The target is a thioredoxin-dependent peroxiredoxin from Chlorobiales.

Target sequence: MIEEGKIAPDFTLPDSTGKMVSLSEFKGRKVLLIFYPGDDTPVCTAQLCDYRNNVAAFTSRGITVIGISGDSPESHKQFAEKHKLPFLLLSDQERTVAKAYDALGFLGMAQRAYVLIDEQGLVLLSYSDFLPVTYQPMKDLLARIDAS

Starting nanobody, numbered sequentially along the chain: QVQLVESGGGLVQAGGSLRLSCAASGRTSIIAVTGWFRQAQGKEREFVATIQTYTGDTYYTNSVKGRFTISRDDATNTVYLQMNSLKPEDTAIYYCAASWVYDEEGVDKADEYDYWGQGTQVTVSS

The two are predicted to dock like this:
């Protein structure tokens, strides 16, 4: 994982409609990047639905949540519509952003990872799940965010 | 920063239709929800309709359900309000509003919206 206290690497990725979105557009807000292995898998669905059900905890902390996976923009659109996910989902099909954040796991697949970026672009928290079948439940994620 | 520009207002007879447009520019990728509010002369600004960017979910105030339709064109960053079966009571300045965050409990509350347009007048004559 990239080092806490460093400037977060900028990137530009397509959203679910194919529109290009840059990390630098979010300066002035805290950003939580969630790297996840793939849309519509049981663990990723459970993770993002847990965060959807608790979205007020992010908004009360001034945090914008952005999901990043190797899935296509169309896959992200269907995933968000199906599960009513109120999050921006960005398509990293080439895995270049996952690589820049040290969020690549075995066989070049994206790890489940969490990167909190402050209003100025500094990394406050950088963490990855050890096991591919686990995720940080909302309560545990908030405890890490609050300690950072 | 986000700029919102409304258009499509005007004078229309009761029973008629208008389509309002809200064009967003600037840092539009941060917009999670877009809505319409209206303010009649001498009254408080009231919620009309909202659309969630990522889910496409829509919400309407009761007095416009079945008559008004909110929609979004992602390619142009434009949100529309199709207003059918207009009544004199719909006469107001209509404001486009947008927010960074989606909160289902706050979609109808003006203070939950960070960016506002200048407004467009809709006048429905009897």
């Amino acid at each position: 994982m990239i080092e806490e206290g460093k400037i977060a690497p900028d990137f530009t990725l397509p959203d679910s409609t194919g529109k290009m979105v840059s990390l630098s557009e979010f300066k002035g807000r805290k950003v939580l990047l969630i790297f996840y292995p793939g849309d519509d898998t049981p663990v990723c669905t459970a993770q993002l639905c847990d965060y959807r059900n608790n979205v007020a905890a992010f908004t009360s902390r001034g945090i914008t949540v952005i999901g990043i996976s190797g899935d296509s923009p169309e896959s992200h659109k269907q995933f968000a519509e199906k599960h009513k996910l109120p999050f921006l989902l960005l398509s990293d099909q080439e895995r270049t952003v996952a690589k820049a954040y040290d969020a690549l796991g075995f066989l070049g697949m994206a790890q489940r990872a969490y990167v909190l970026i402050d209003e100025q672009g500094l990394v406050l928290l950088s963490y990855s799940d050890f096991l591919p079948v686990t995720y940080q439940p909302m309560k545990d994620l908030l405890a890490r965010i609050d300690a950072s | 920063q986000v700029q919102l520009v409304e258009s499509g207002g005007g004078l229309v007879q009761a029973g008629g239709s208008l389509r309002l447009s809200c064009a967003a520019s600037g840092r539009t990728s941060i917009i999670a929800v877009t809505g319409w509010f209206r303010q009649a002369q001498g009254k408080e600004r009231e919620f009309v309709a909202t659309i969630q960017t990522y889910t496409g979910d829509t919400y309407y105030t009761n007095s416009v359900k079945g008559r008004f339709t909110i929609s979004r064109d992602d390619a142009t960053n434009t949100v529309y309000l199709q207003m059918n079966s207009l009544k004199p009571e719909d006469t107001a300045i209509y404001y486009c509003a947008a927010s960074w965050v989606y909160d289902e409990e706050g979609v109808d509350k003006a203070d939950e919206y960070d960016y506002w347009g200048q407004g467009t007048q809709v006048t429905v004559s009897s």

All structures and outcomes here are computed predictions, with no experimental check.

## Variant 1: Ser99→Gly

Binder Ser99, in CDR3, has no steady contact with the target. Outcome: the variant is predicted to bind more tightly than the starting design and becomes the incumbent. Gly99 makes no steady contact either, and binder Asn77 loses its hydrogen bond to target Lys19. The contacts do not explain the gain, though glycine may let the loop settle more easily.

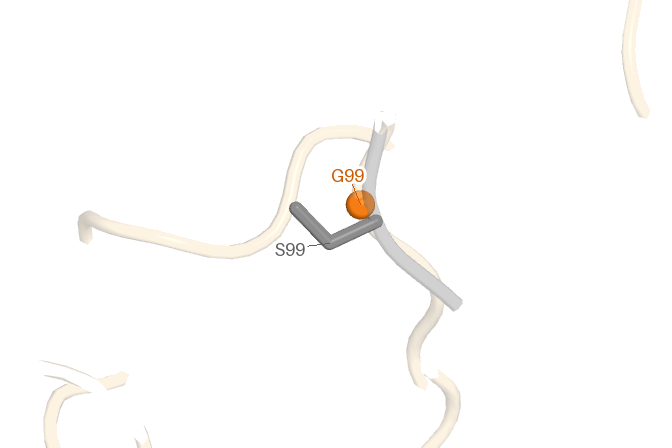
Ser99→Gly, with the old side chain gray, the new one orange and no target residue (blue in these close-ups) near enough to draw. Dashes in these pictures mark polar contacts in a single prediction; the text goes by what most predictions agree on, which may be fewer bonds.

## Variant 2: Tyr54→Leu

Binder Tyr54, in CDR2, rests against the target loop Pro86, Phe87 and Leu88. Versus the incumbent, this variant is predicted to be much the weaker binder and is dropped. No reliable bound arrangement emerges. Leucine is hydrophobic too, but probably cannot cover this patch as a broad, flat ring does.

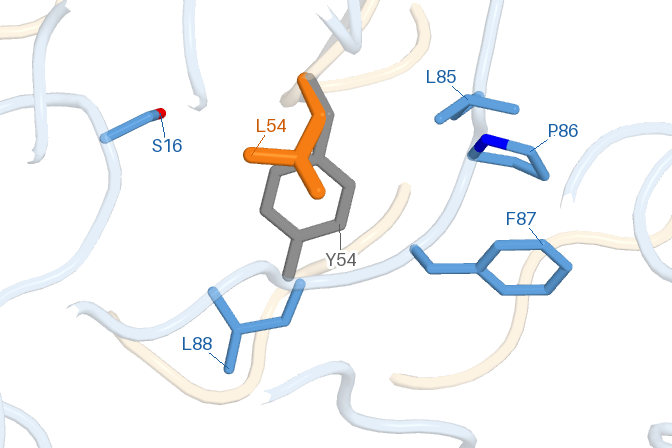
Tyr54→Leu beside target Ser16 and Leu85 to Leu88.

## Variant 3: Val101→Lys

Binder Val101, in CDR3, touches Thr59 on a target helix. According to the prediction, the variant binds better than the incumbent and replaces it. Lys101 still touches Thr59, and binder Trp100 now joins it there. Binder Ser29 gains target Phe26, while binder Thr55 gains target Pro86 and binder Gln52 loses it. No new salt bridge appears, so lysine's long, flexible chain may matter more than its charge.

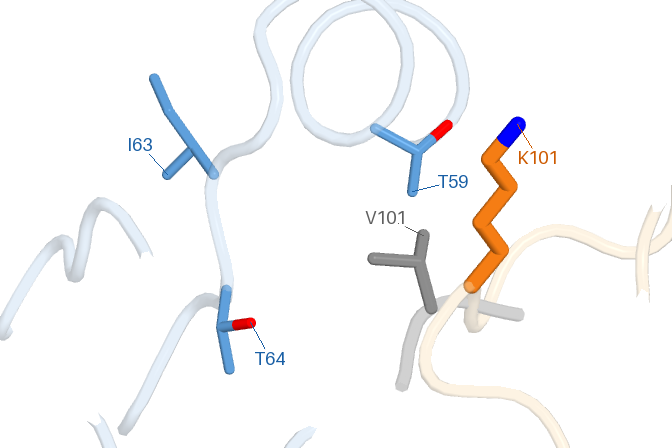
Val101→Lys near target Thr59, Ile63 and Thr64.

## Variant 4: Thr28→Pro

Binder Thr28, in CDR1, hydrogen-bonds to target Lys19. With this mutation made, the binder is expected to grip more loosely than the incumbent, so threonine stays. Pro28 lies against target Glu25 and Phe26 instead. New contacts form, including a backbone hydrogen bond from binder Ser29 to Glu25, but binder Arg27 loses its bonds to the backbone of target Glu25 and Lys27. Proline lacks the hydroxyl, and its rigid ring probably reshapes CDR1.

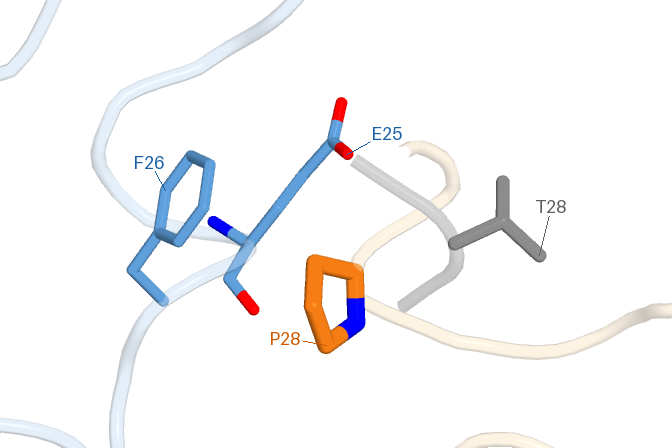
Thr28→Pro near target Glu25 and Phe26, with the old binder laid onto the new pose.

## Variant 5: Thr55→Gly

Binder Thr55, in CDR2, sits against target Lys84, Leu85 and Pro86. With glycine here, the predicted hold tightens greatly, giving a new incumbent. Gly55 only grazes target Ala80, Glu81, Lys84 and Leu85. Binder Gln52 regains target Pro86, Tyr54 hydrogen-bonds to target Asp15 and Asp57 leans on target Lys84, although a few other contacts lapse. Removing a branched side chain may relieve crowding or allow a more comfortable CDR2 turn.

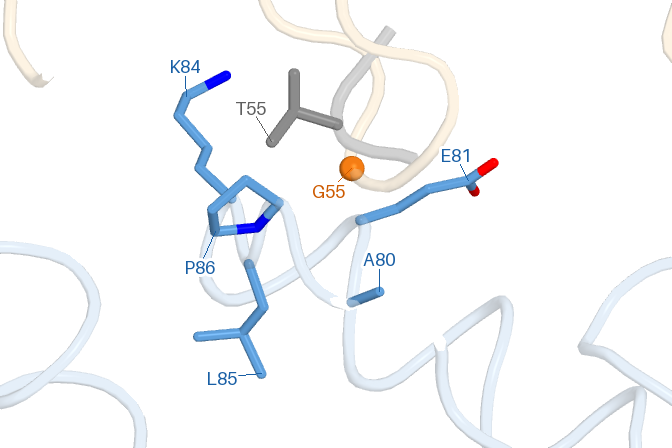
Thr55→Gly near target Ala80, Glu81 and Lys84 to Pro86.

## Variant 6: Tyr102→Phe/Glu104→Pro

Both binder residues lie in CDR3. Tyr102 nestles among target Val55, Phe58, Thr64, Val65, Pro86 and Phe87, hydrogen-bonding to the Val65 backbone and, through its own backbone, to Thr59. Glu104 lies along target Asn53 to Ala56 and hydrogen-bonds to the backbone of Val55 and Ala56.

Predicted binding drops sharply, and the pair is discarded. Phe102 keeps only Val55 and Pro86, and Pro104 only Val55. Both mutations remove polar groups that probably anchor the loop, so neither can be blamed alone.

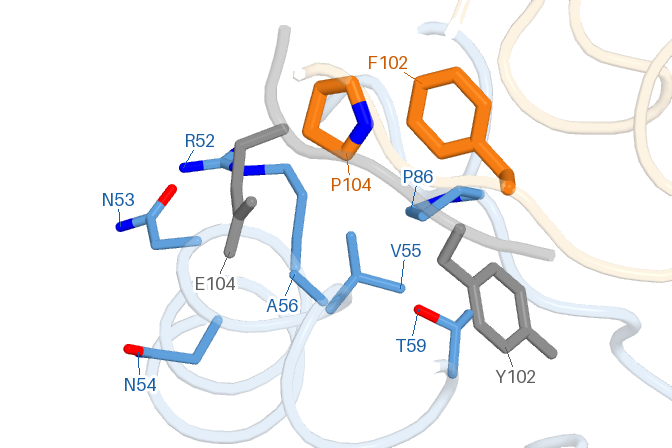
Tyr102→Phe/Glu104→Pro near target Arg52 to Ala56, Thr59 and Pro86.

## Variant 7: Val33→Thr/Asp57→Ser

Binder Val33, in CDR1, has no steady target contact, while Asp57, in CDR2, forms a salt bridge with target Lys84. Outcome: the variant is predicted to be tighter than the incumbent, and both mutations carry forward. Thr33 also stays clear of the target, and Ser57 merely brushes Lys84. Binder Tyr54 loses its bond to target Asp15. The salt bridge appears dispensable, but the contacts neither explain the gain nor show which mutation supplies it.

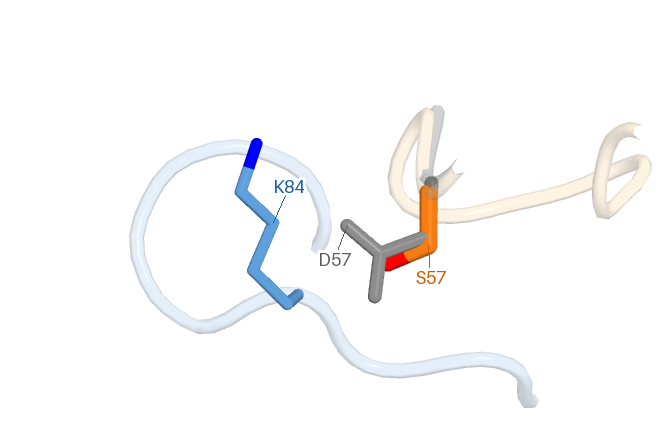
Asp57→Ser beside target Lys84.

## Variant 8: Tyr54→Leu

Binder Tyr54, now next to Gly55, still covers target Pro86, Phe87 and Leu88. Against the incumbent, the leucine variant is probably a far weaker binder and is set aside. Again the model cannot place it with confidence, which suggests that the remodelled CDR2 still depends on the ring.

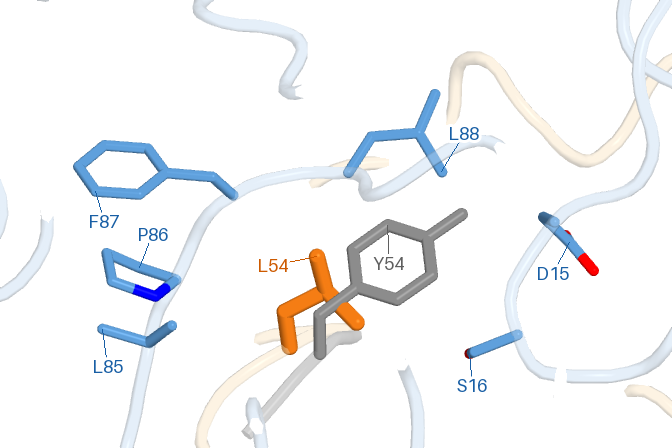
Tyr54→Leu near target Asp15, Ser16 and Leu85 to Leu88.

## Variant 9: Tyr54→Trp

The same binder tyrosine, lying over target Pro86 to Leu88, becomes tryptophan. The prediction has this variant binding about as well as the incumbent, which stays. Trp54 covers the same residues. Taken with leucine, this suggests that an aromatic face matters here, while the hydroxyl is optional and extra bulk adds little.

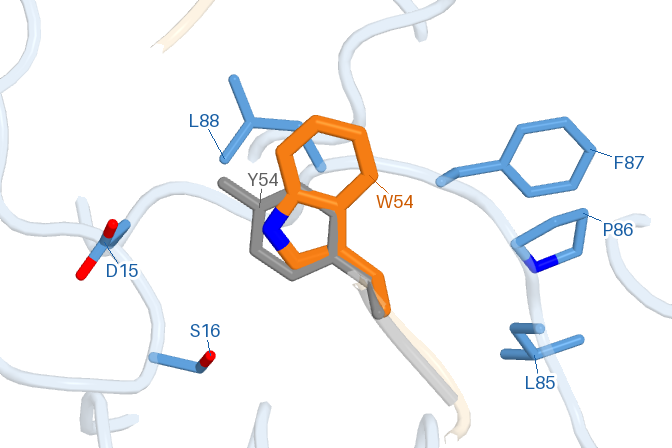
Tyr54→Trp near target Asp15, Ser16 and Leu85 to Leu88.

## Variant 10: Ser29→Asp

Binder Ser29, in CDR1, touches target Val21 and hydrogen-bonds to target Glu25. Once aspartate is in, the binder is expected to grip far more loosely than the incumbent, so serine stays. No trustworthy pose is found. The likely cause is that a small hydrogen-bond donor gives way to a carboxylate that repels Glu25.

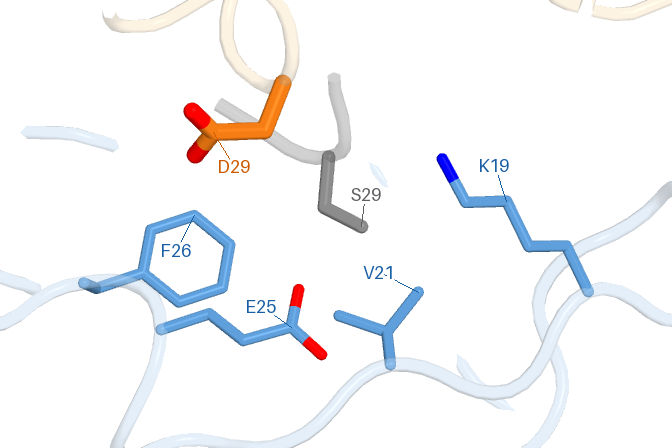
Ser29→Asp near target Lys19, Val21, Glu25 and Phe26.

## Variant 11: Lys101→Val

This mutation restores the original binder residue where Lys101 touches target Thr59. With valine back, the modelled hold loosens greatly, and lysine is retained. Val101 has no steady contact, binder Trp100 shifts from target Thr59 to Thr64, and binder Arg27 loses its bond to target Lys27. As in variant 3, the longer side chain seems to help seat CDR3 against the helix.

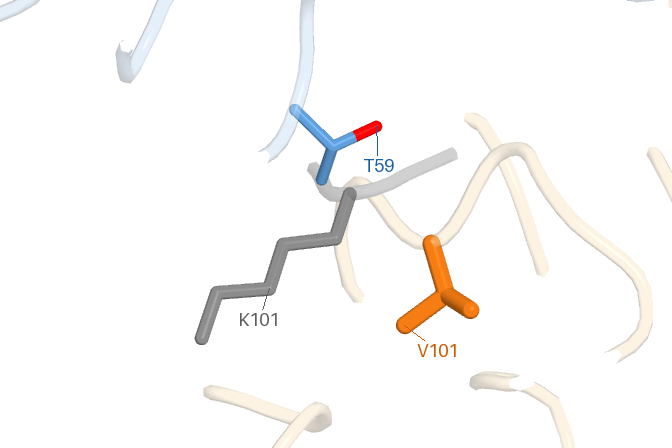
Lys101→Val beside target Thr59.

## Variant 12: Arg27→Asp

Binder Arg27, in CDR1, hydrogen-bonds to the backbone of target Glu25 and Lys27. Given this mutation, predicted binding falls steeply, and the incumbent stands. The model settles on no dependable complex. Arginine can reach out and donate hydrogen bonds to backbone carbonyls, whereas aspartate cannot and is probably also repelled by Glu25.

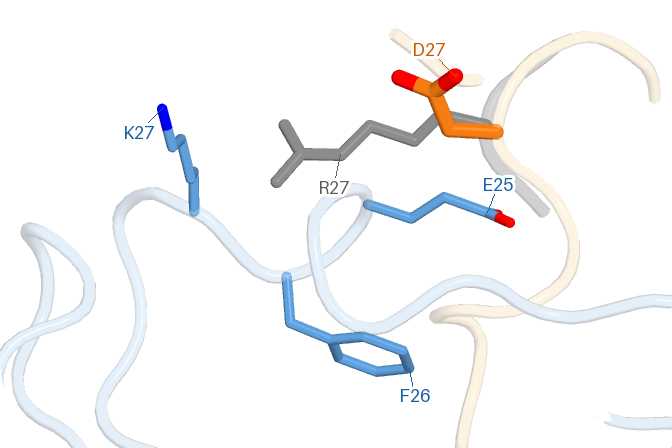
Arg27→Asp near target Glu25, Phe26 and Lys27, with the variant laid onto the earlier design's pose.

## Variant 13: Glu104→Met

Binder Glu104 lies along target Asn53 to Ala56, bonding to the backbone of Val55 and Ala56. Outcome: the variant is predicted to be looser than the incumbent and is not kept. Met104 finds no steady contact, and binder Tyr102 loses target Phe58 and its backbone bond to Thr59. Methionine has similar length but no carboxylate to accept backbone hydrogen bonds, which probably lets CDR3 slip.

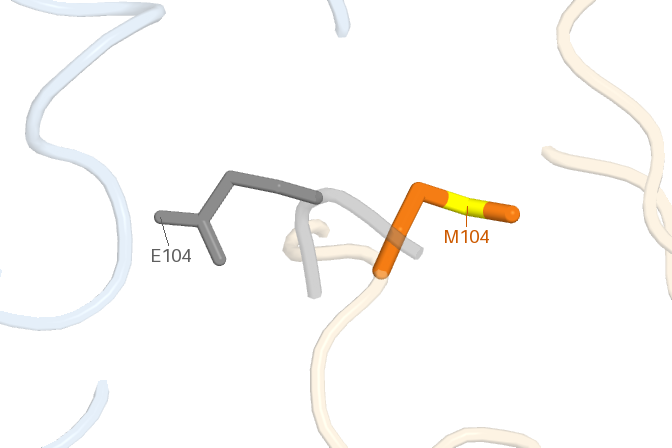
Glu104→Met, with the old binder laid onto the new pose and no target residue near enough to draw.

## Variant 14: Lys101→Val/Glu104→Asp

Binder Lys101 touches target Thr59, and Glu104 holds the target helix at Asn53 to Ala56. Versus the incumbent, this variant is predicted to be a much weaker binder and is dropped. Neither new residue keeps a steady contact, and binder Arg72 comes near the like-charged target Lys19. Aspartate may be too short to reach the helix, but Lys101→Val alone already causes a large predicted loss, so aspartate's share is unknown.

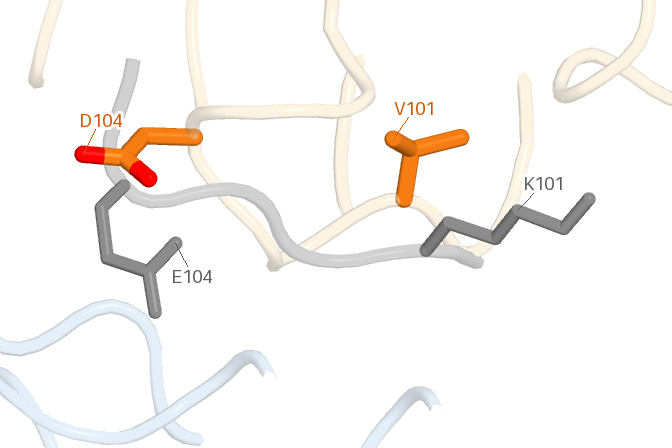
Lys101→Val/Glu104→Asp, with the old binder laid onto the new pose and no target residue near enough to draw.

## Variant 15: Ile30→His

Binder Ile30, in CDR1, leans on target Phe26. According to the prediction, the variant binds much like the incumbent, so isoleucine stays. His30 keeps Phe26 and also touches and hydrogen-bonds to target Arg29, while binder Arg27 loses its bond to target Lys27. Gain and loss may roughly cancel.

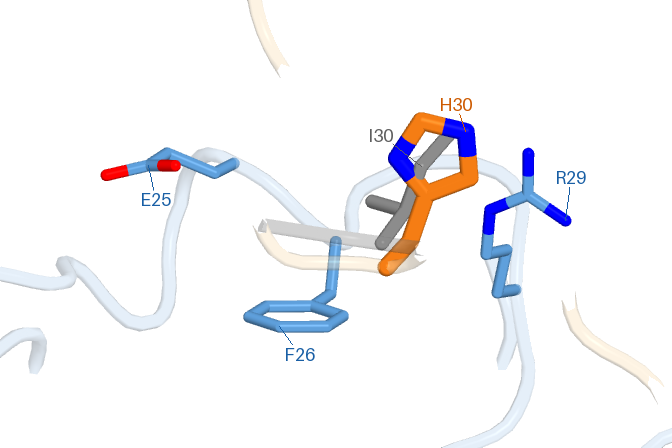
Ile30→His near target Glu25, Phe26 and Arg29.

## Variant 16: Tyr102→His

Binder Tyr102 sits among target Val55, Phe58, Thr64, Pro86 and Phe87, with hydrogen bonds to Thr59 and Val65. Once histidine replaces it, the binder is expected to grip far more loosely than the incumbent, and tyrosine is kept. His102 retains the Val65 backbone bond but otherwise touches only Val55 and Phe87, and binder Glu104 loses target Asn53 and Asn54. The smaller, more polar ring probably underfills this largely hydrophobic site.

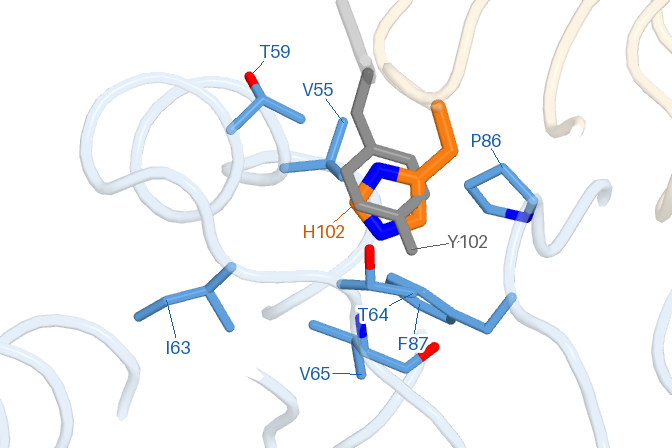
Tyr102→His near target Val55, Thr59, Ile63 to Val65, Pro86 and Phe87.

## Final design

The best design overall is variant 7, carrying Val33→Thr/Thr55→Gly/Asp57→Ser/Ser99→Gly/Val101→Lys. It is predicted to bind far better than the starting nanobody, with a confidently modelled interface.

Final sequence: QVQLVESGGGLVQAGGSLRLSCAASGRTSIIATTGWFRQAQGKEREFVATIQTYGGSTYYTNSVKGRFTISRDDATNTVYLQMNSLKPEDTAIYYCAAGWKYDEEGVDKADEYDYWGQGTQVTVSS

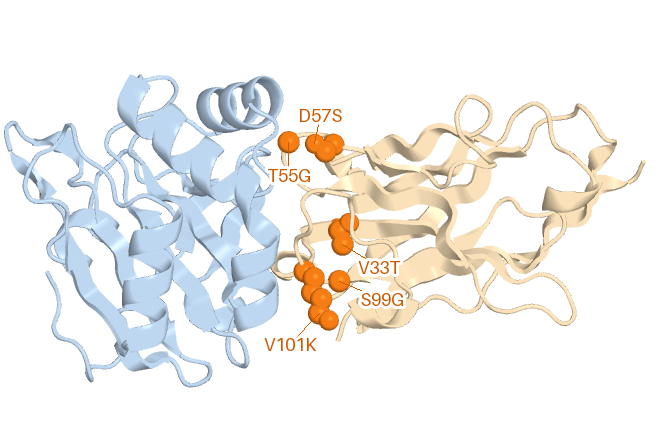
The whole final complex, with the target pale blue, the binder pale orange and side chains that differ from the start as orange spheres.

## What this target wants

In CDR3, the predictions favor tyrosine at binder position 102, filling the site around target Val55, Phe58 and Phe87 while bonding to the Val65 backbone. They favor glutamate at 104 for the backbone of target Val55 and Ala56, and lysine at 101 beside target Thr59. In CDR2, they favor tyrosine or tryptophan at 54 over target Pro86 to Leu88, followed by glycine at 55. In CDR1, they favor the hydrogen-bond donor arginine at 27 and the hydroxyls of Thr28 and Ser29, facing target Lys19, Glu25 and Lys27. Position 30 accepts isoleucine or histidine against target Phe26. Gly99 and the Thr33/Ser57 pair are also favored, for reasons the contacts leave unclear.

The predictions argue against aspartate at 27 or 29 near target Glu25, proline at 28, leucine at 54, valine at 101, histidine at 102, and giving up the carboxylate at 104.